Interviewer: The target is a HIT domain-containing protein: MMTQLIACPICAWSPDNPVYVLLYETDTWRVVLAPNQALVGRCILHLKRHCADLADLTADEVFDWLAVIKVMENALRTAFDATLFNVSCYMNHAYRENPPNPHIHWWFVPRYNHAVELQDWTFEDPEFGNPYRHDLLLEAPQALHQEIGARIRLALEDSRTRQNK

The starting binder is: MAEYYRKKGLSDEDMQRVEEAQEMYRRGQRKAARRILRELLLGEDDPLYKARRRRDEDDDDDDFDPFDD

Folding the sequences together gives this model.
């Protein structure tokens, strides 16, 4: 019997995940806060359905993706005055497995032309204007990670209130 | 590394250790670098520390993250 049942860690995500914490979701996508916060608010937008190729997205998933992007850009602008967003679908690490089992997800990475101050931390983006460094690591301590998430959630609630009026 | 992030109250010596660990990370010494960063910036009760400690038992698994590409 083949081991084609290699677990997909993205499919296996649950609300109990202590590392990738839920920020927002729709019928088809989830947004989770990443542990690496060297660029503040860095999150992942992953498809709920296991699908390996962007070309296989349904029309509903594509339109819903755009709606999520609009919501998240507004939330990150509100929470942190984010300047720019780099949005990328890579899936490279899935190909370290044999056979590979990729699952569509987008890195959603805010960029800043100014400093961001949170609790006792100061963040800057000295590469602004250029691609960000993929080898820059800050595994955010829980207090910082929770504060980042709380600010984003507050911004998401404010956006929903304005839209419903 | 101070130009990317700084923590108030971290001594100059500890911030230098953070910068050295980040350079180790860039050079591919990622398991060792993350261990140093966790020691400096996280506590043993931190959920990320616990999650990453389980992964450290694998030889090449320090940088593996199914979301991270």

Designer: All structures and effects on binding here are computed predictions, not measurements.

Interviewer: We begin with R6->K + K8->S + R52->Y. Binder R6 and K8 pair with the backbone of target T122 and D120, while R6 and R52 form salt bridges to target E124 and E139. True or false: binding changes very little.

Designer: True, as predicted, so the start remains the parent. Both bridges go, but the backbone pairing survives and Y52 rests against target E139, perhaps compensating.

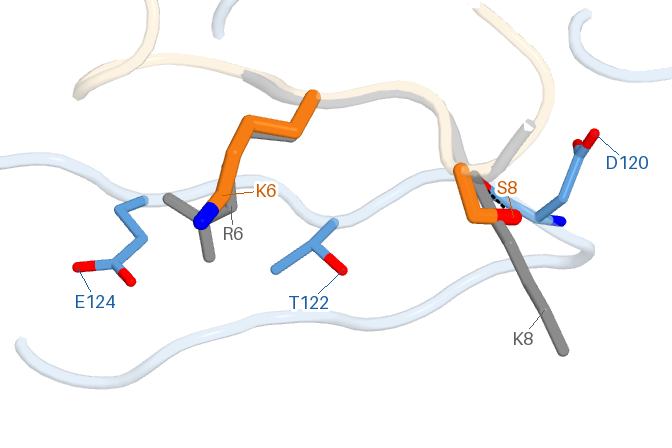
R6->K + K8->S beside target D120, T122 and E124, with old side chains gray, new ones orange and target residues blue. These views use one predicted model apiece and draw its polar contacts as dashes; a bond that most other predictions lack is treated as absent in the text.

Interviewer: Binder D46 hydrogen-bonds to target Q142, and F67 nestles among target I10, Y20, I44, H46 and H105. What is the net effect of D46->L + F67->L?

Designer: A predicted loss, with no reliable pose. Leucine may underfill the phenylalanine's pocket, though either mutation could be responsible.

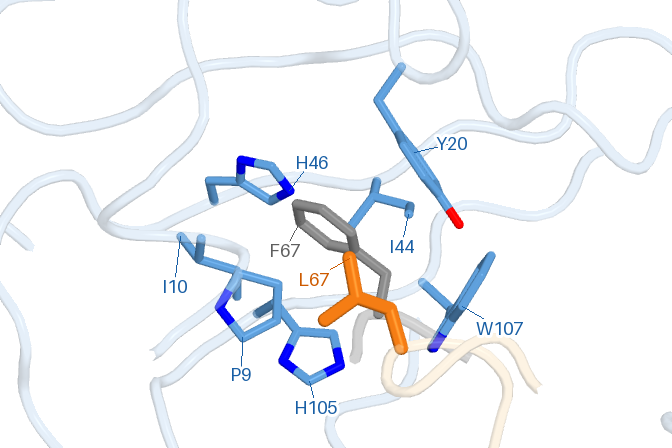
F67->L among target I10, Y20, I44, H46, H105 and W107.

Interviewer: Binder Y4 touches target E124, P126, E127 and L136; R34 meets target L137, and P66 target P9. How does Y4->E + R34->Y + P66->V alter recognition?

Designer: Predicted recognition worsens sharply, and the binder's placement becomes uncertain. One possibility is that glutamate is repelled by its acidic neighbours.

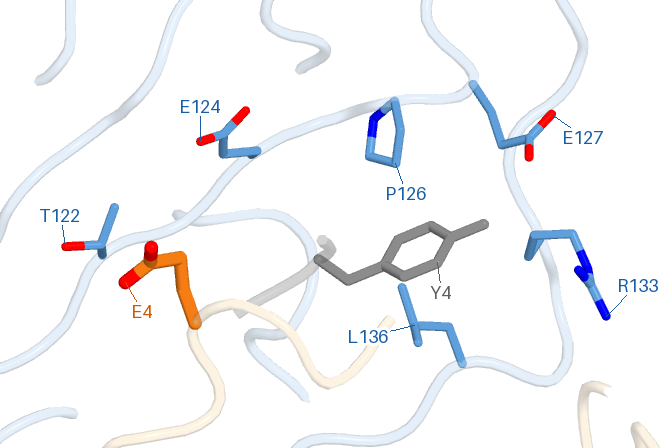
Y4->E overlaid on the parent's pose, near target E124, P126, E127 and L136.

Interviewer: Binder Q22 hydrogen-bonds to the backbone of target D135 and L137, while L42 and P66 touch target P141 and P9. True or false: Q22->M + L42->I + P66->Y hardly changes binding.

Designer: False; predicted binding deteriorates greatly. Methionine cannot replace glutamine's hydrogen bonds, but without a trustworthy pose the cause stays open.

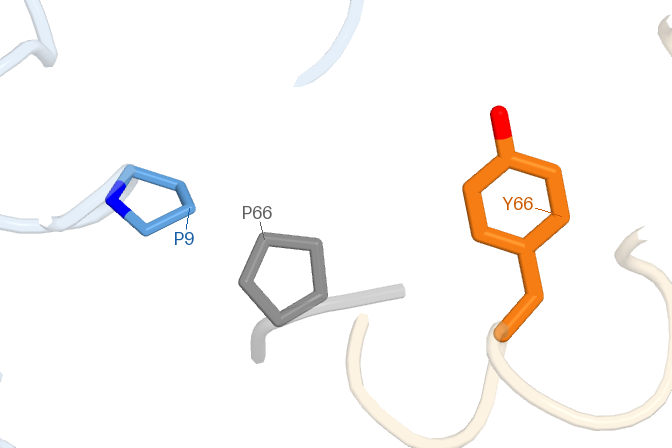
P66->Y overlaid on the parent's pose, beside target P9.

Interviewer: What is the net effect of E3->K + Q22->N + L42->P? Besides revisiting binder Q22 and L42, it changes a loop residue grazing target E124 and P126.

Designer: A loss in modelled binding. N22 bonds to target E139 instead, and P42 loses target P141. Proline may distort its loop.

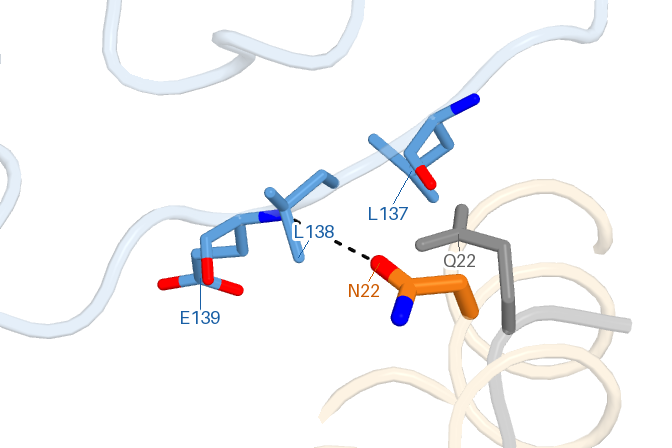
Q22->N near target L137, L138 and E139, with the parent overlaid on the new pose.

Interviewer: Binder L37, in the second helix, leans on target L137. How does E3->F + L37->Q alter recognition?

Designer: Predicted recognition improves, making this the parent. F3 stays peripheral, while Q37 keeps the packing and hydrogen-bonds to the backbone of target L137 and E139. Satisfying exposed backbone probably helps, though neither mutation is tested alone.

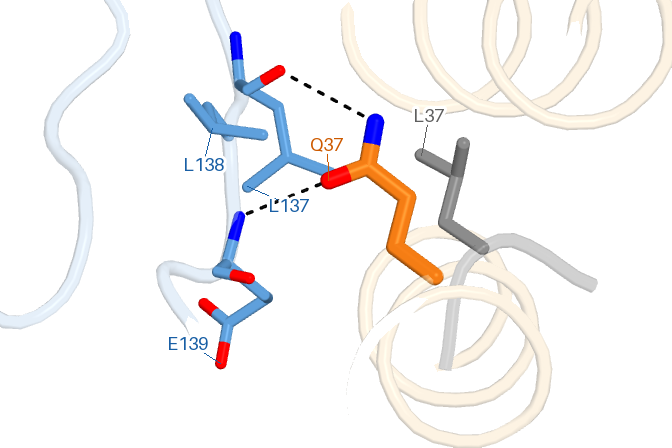
L37->Q beside target L137, L138 and E139.

Interviewer: Binder Y25, in the first helix, covers target D135 through L137, and F64 touches target H93. True or false: Y25->M + F64->S makes little difference.

Designer: True in the prediction, and the parent stays. M25 retains target D135 and L137, while S64 scarcely reaches H93. Neither ring seems essential.

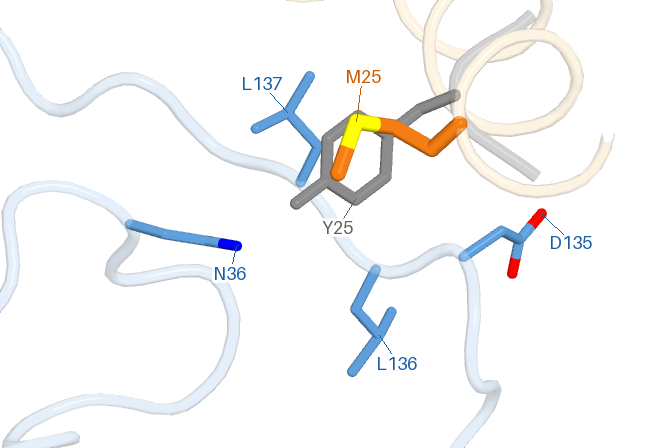
Y25->M beside target D135, L136 and L137.

Interviewer: Binder F3 brushes target E124 and P126, and L42 contacts target E139 and P141. What is the net effect of F3->R + L42->M?

Designer: Essentially none is predicted, so neither is kept. R3 remains marginal, and M42 still offers target P141 a nonpolar surface, which may suffice.

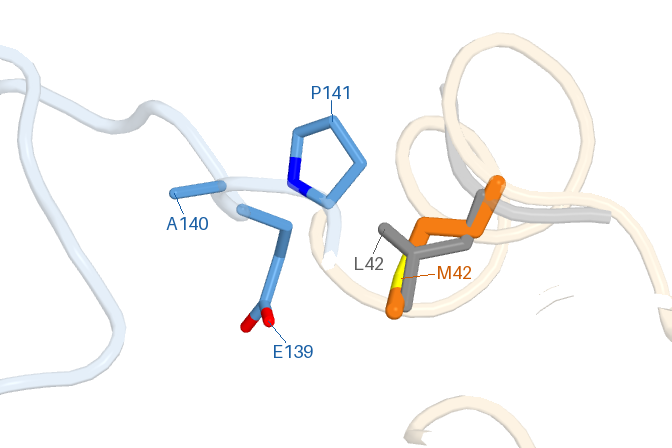
L42->M near target E139, A140 and P141.

Interviewer: How does R6->S + L42->I + P66->I alter recognition? Binder R6 pairs with target T122, L42 sits as before, and P66 touches target P9 while its backbone bonds to target H105.

Designer: Modelled recognition worsens. S6 and I42 preserve their contacts; I66 gains target Y20 but loses the H105 bond. Proline's rigidity may help position the tail.

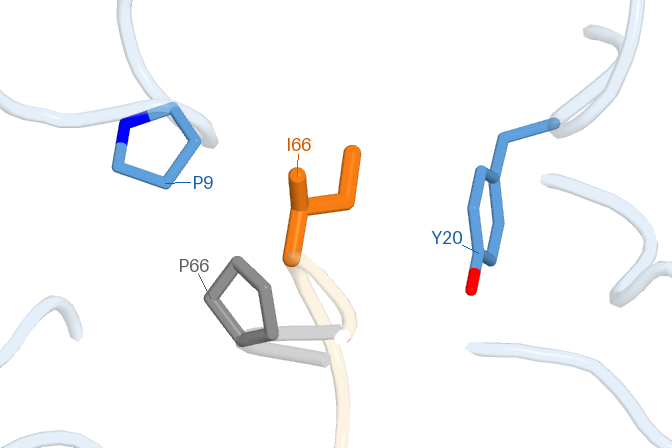
P66->I beside target P9 and Y20.

Interviewer: Binder K8 pairs with target D120, P47 touches target Q142, and D65's backbone bonds to target H93. True or false: K8->A + P47->H + D65->F leaves binding much the same.

Designer: False; computed binding deteriorates. A8 and H47 keep their partners, but F65 trades target H93 for Y20. Other tail contacts disappear, suggesting an unfavorable shift.

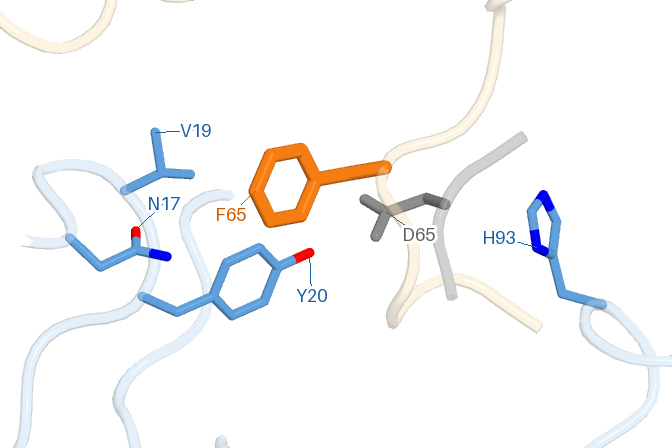
D65->F with target N17, V19, Y20 and H93.

Interviewer: In the binder's third helix, A51 touches target P18, while R52 bridges to target E139 and contacts P35 and A140. Binder D63 skims target H93 and R96. What is the net effect of A51->M + R52->L + D63->S?

Designer: A predicted loss. M51 and L52 hardly reach the target, and S63 has no stable partner. The helix probably sits less snugly.

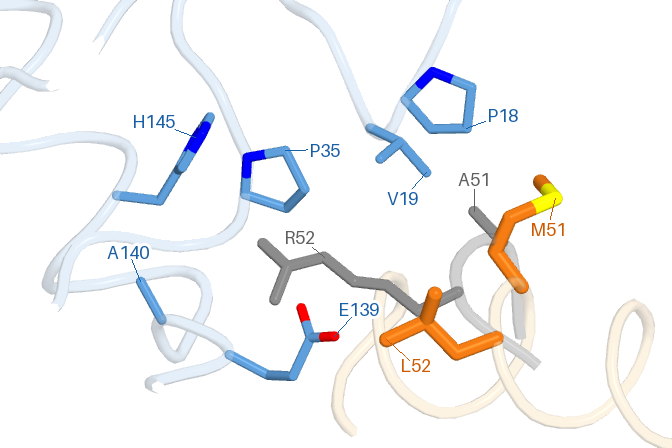
A51->M + R52->L near target P18, V19, P35 and E139.

Interviewer: Binder Y4 lies along target E124 through E127, Y5 against target W121, F123 and L138, and R34 against target L137 and E139. How does Y4->R + Y5->V + R34->F alter recognition?

Designer: Predicted recognition is far worse, leaving no dependable pose. Losing aromatic packing is plausible, but both designs that replace Y4 also replace R34, so the blame cannot be separated.

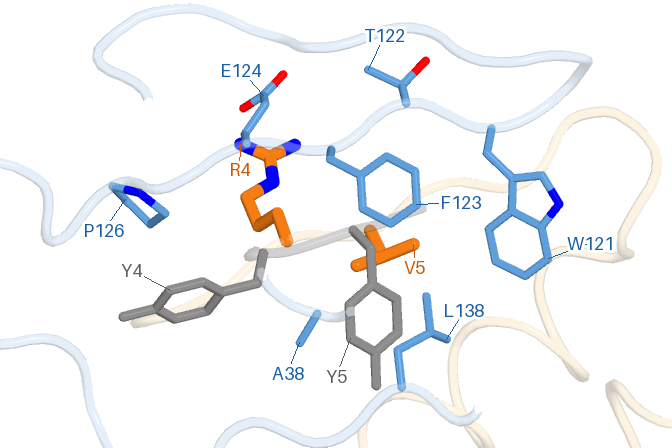
Y4->R + Y5->V overlaid on the parent's pose, near target W121, F123, P126 and L138.

Interviewer: Binder Q22 bonds to target D135 and L137, R52 bridges to target E139, and the terminal D69 bonds to target M91 through H93, plus H105. True or false: Q22->N + R52->Y + D69->F changes little.

Designer: False; predicted binding improves, giving a new parent. N22 keeps the L137 bond, F69 finds no steady partner, and Y52 spreads over target V19, P35, E139 and A140. Binder R38 now bridges to E139. That broader packing may help, although R52->Y earlier appears in a neutral design.

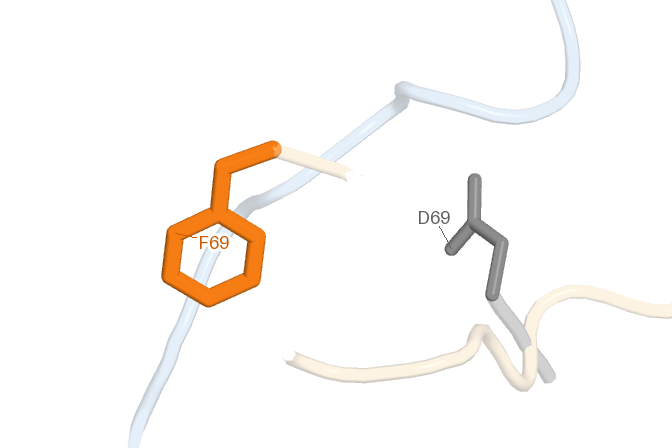
D69->F, with the parent overlaid on the new pose and no target residue close enough to draw.

Interviewer: Binder Y5 also bonds to the backbone of target L137, as does N22, and L42 touches target P141. What is the net effect of Y5->F + N22->Q + L42->M?

Designer: A predicted gain, and this becomes the parent. F5 loses that bond but retains target W121, F123 and L138. Q22 adds packing against target L136 and L137, and M42 keeps P141. The ring apparently suffices, and glutamine's reach may help, but no mutation earns sole credit.

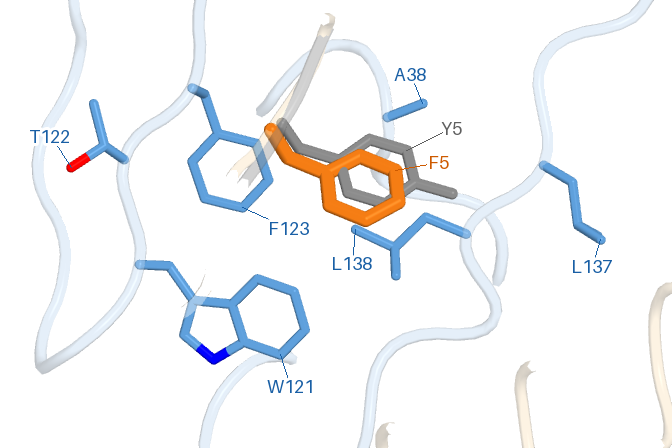
Y5->F among target W121, F123, L137 and L138.

Interviewer: Binder K7 bridges to target D120, F64 grazes target H93, and F69 now rests against target Y90, W107 and H134. How does K7->P + F64->V + F69->N alter recognition?

Designer: Modelled recognition is about unchanged, so the parent stays. P7 loses the bridge but touches target W121, V64 stays marginal, and N69 disengages. The contacts don't explain why this costs so little.

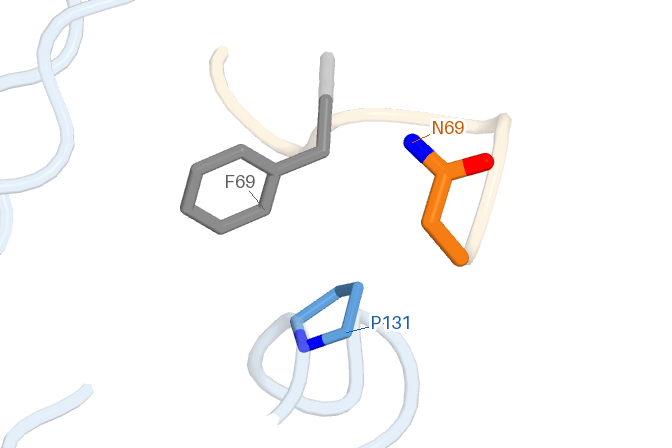
F69->N near target P131, with the parent overlaid on the new pose.

Interviewer: Binder A33 just reaches target L137, D68 lies against target N92 and H93, and F69 sits as before. True or false: A33->V + D68->T + F69->M has little effect.

Designer: False; predicted binding deteriorates. V33 remains peripheral, and both tail residues lose their hold. Since the previous design tolerates losing F69, D68 may matter more.

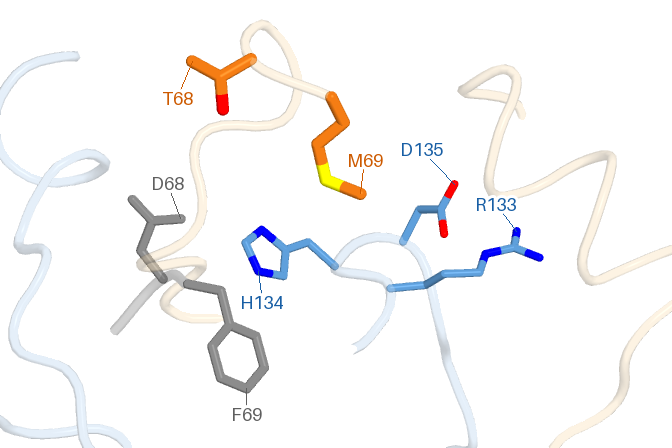
D68->T + F69->M near target R133, H134 and D135, with the parent overlaid on the new pose.

Interviewer: Which design is best overall?

Designer: The one carrying E3->F + Y5->F + L37->Q + L42->M + R52->Y + D69->F, with a confidently modelled interface and far better predicted binding than the start: MAFYFRKKGLSDEDMQRVEEAQEMYRRGQRKAARRIQRELLMGEDDPLYKAYRRRDEDDDDDDFDPFDF

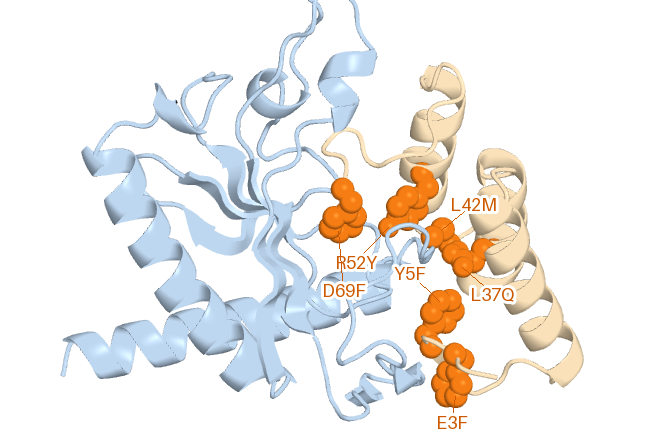
The final complex, with the target pale blue, the binder pale orange and side chains differing from the start as orange spheres.

Interviewer: What does this target want from a binder?

Designer: The predictions favor binder residues 4 to 8 pairing by backbone with target D120 through E124, with aromatics at 4 and 5. Along the target loop from D135 to P141, they favor glutamines at binder 22 and 37 to satisfy its backbone, arginine at 38 opposite E139, leucine or methionine at 42, and tyrosine at 52. In the binder's tail, they favor keeping P66, the pocket-filling F67, and aspartates at 65 and 68.

Binder positions 3 and 64 look tolerant. Because mutations come in groups, the warnings are inferences: avoid removing the rings at 4, 5 or 67, placing aromatics at 34, replacing P66, or putting proline at 42 or leucine at 52.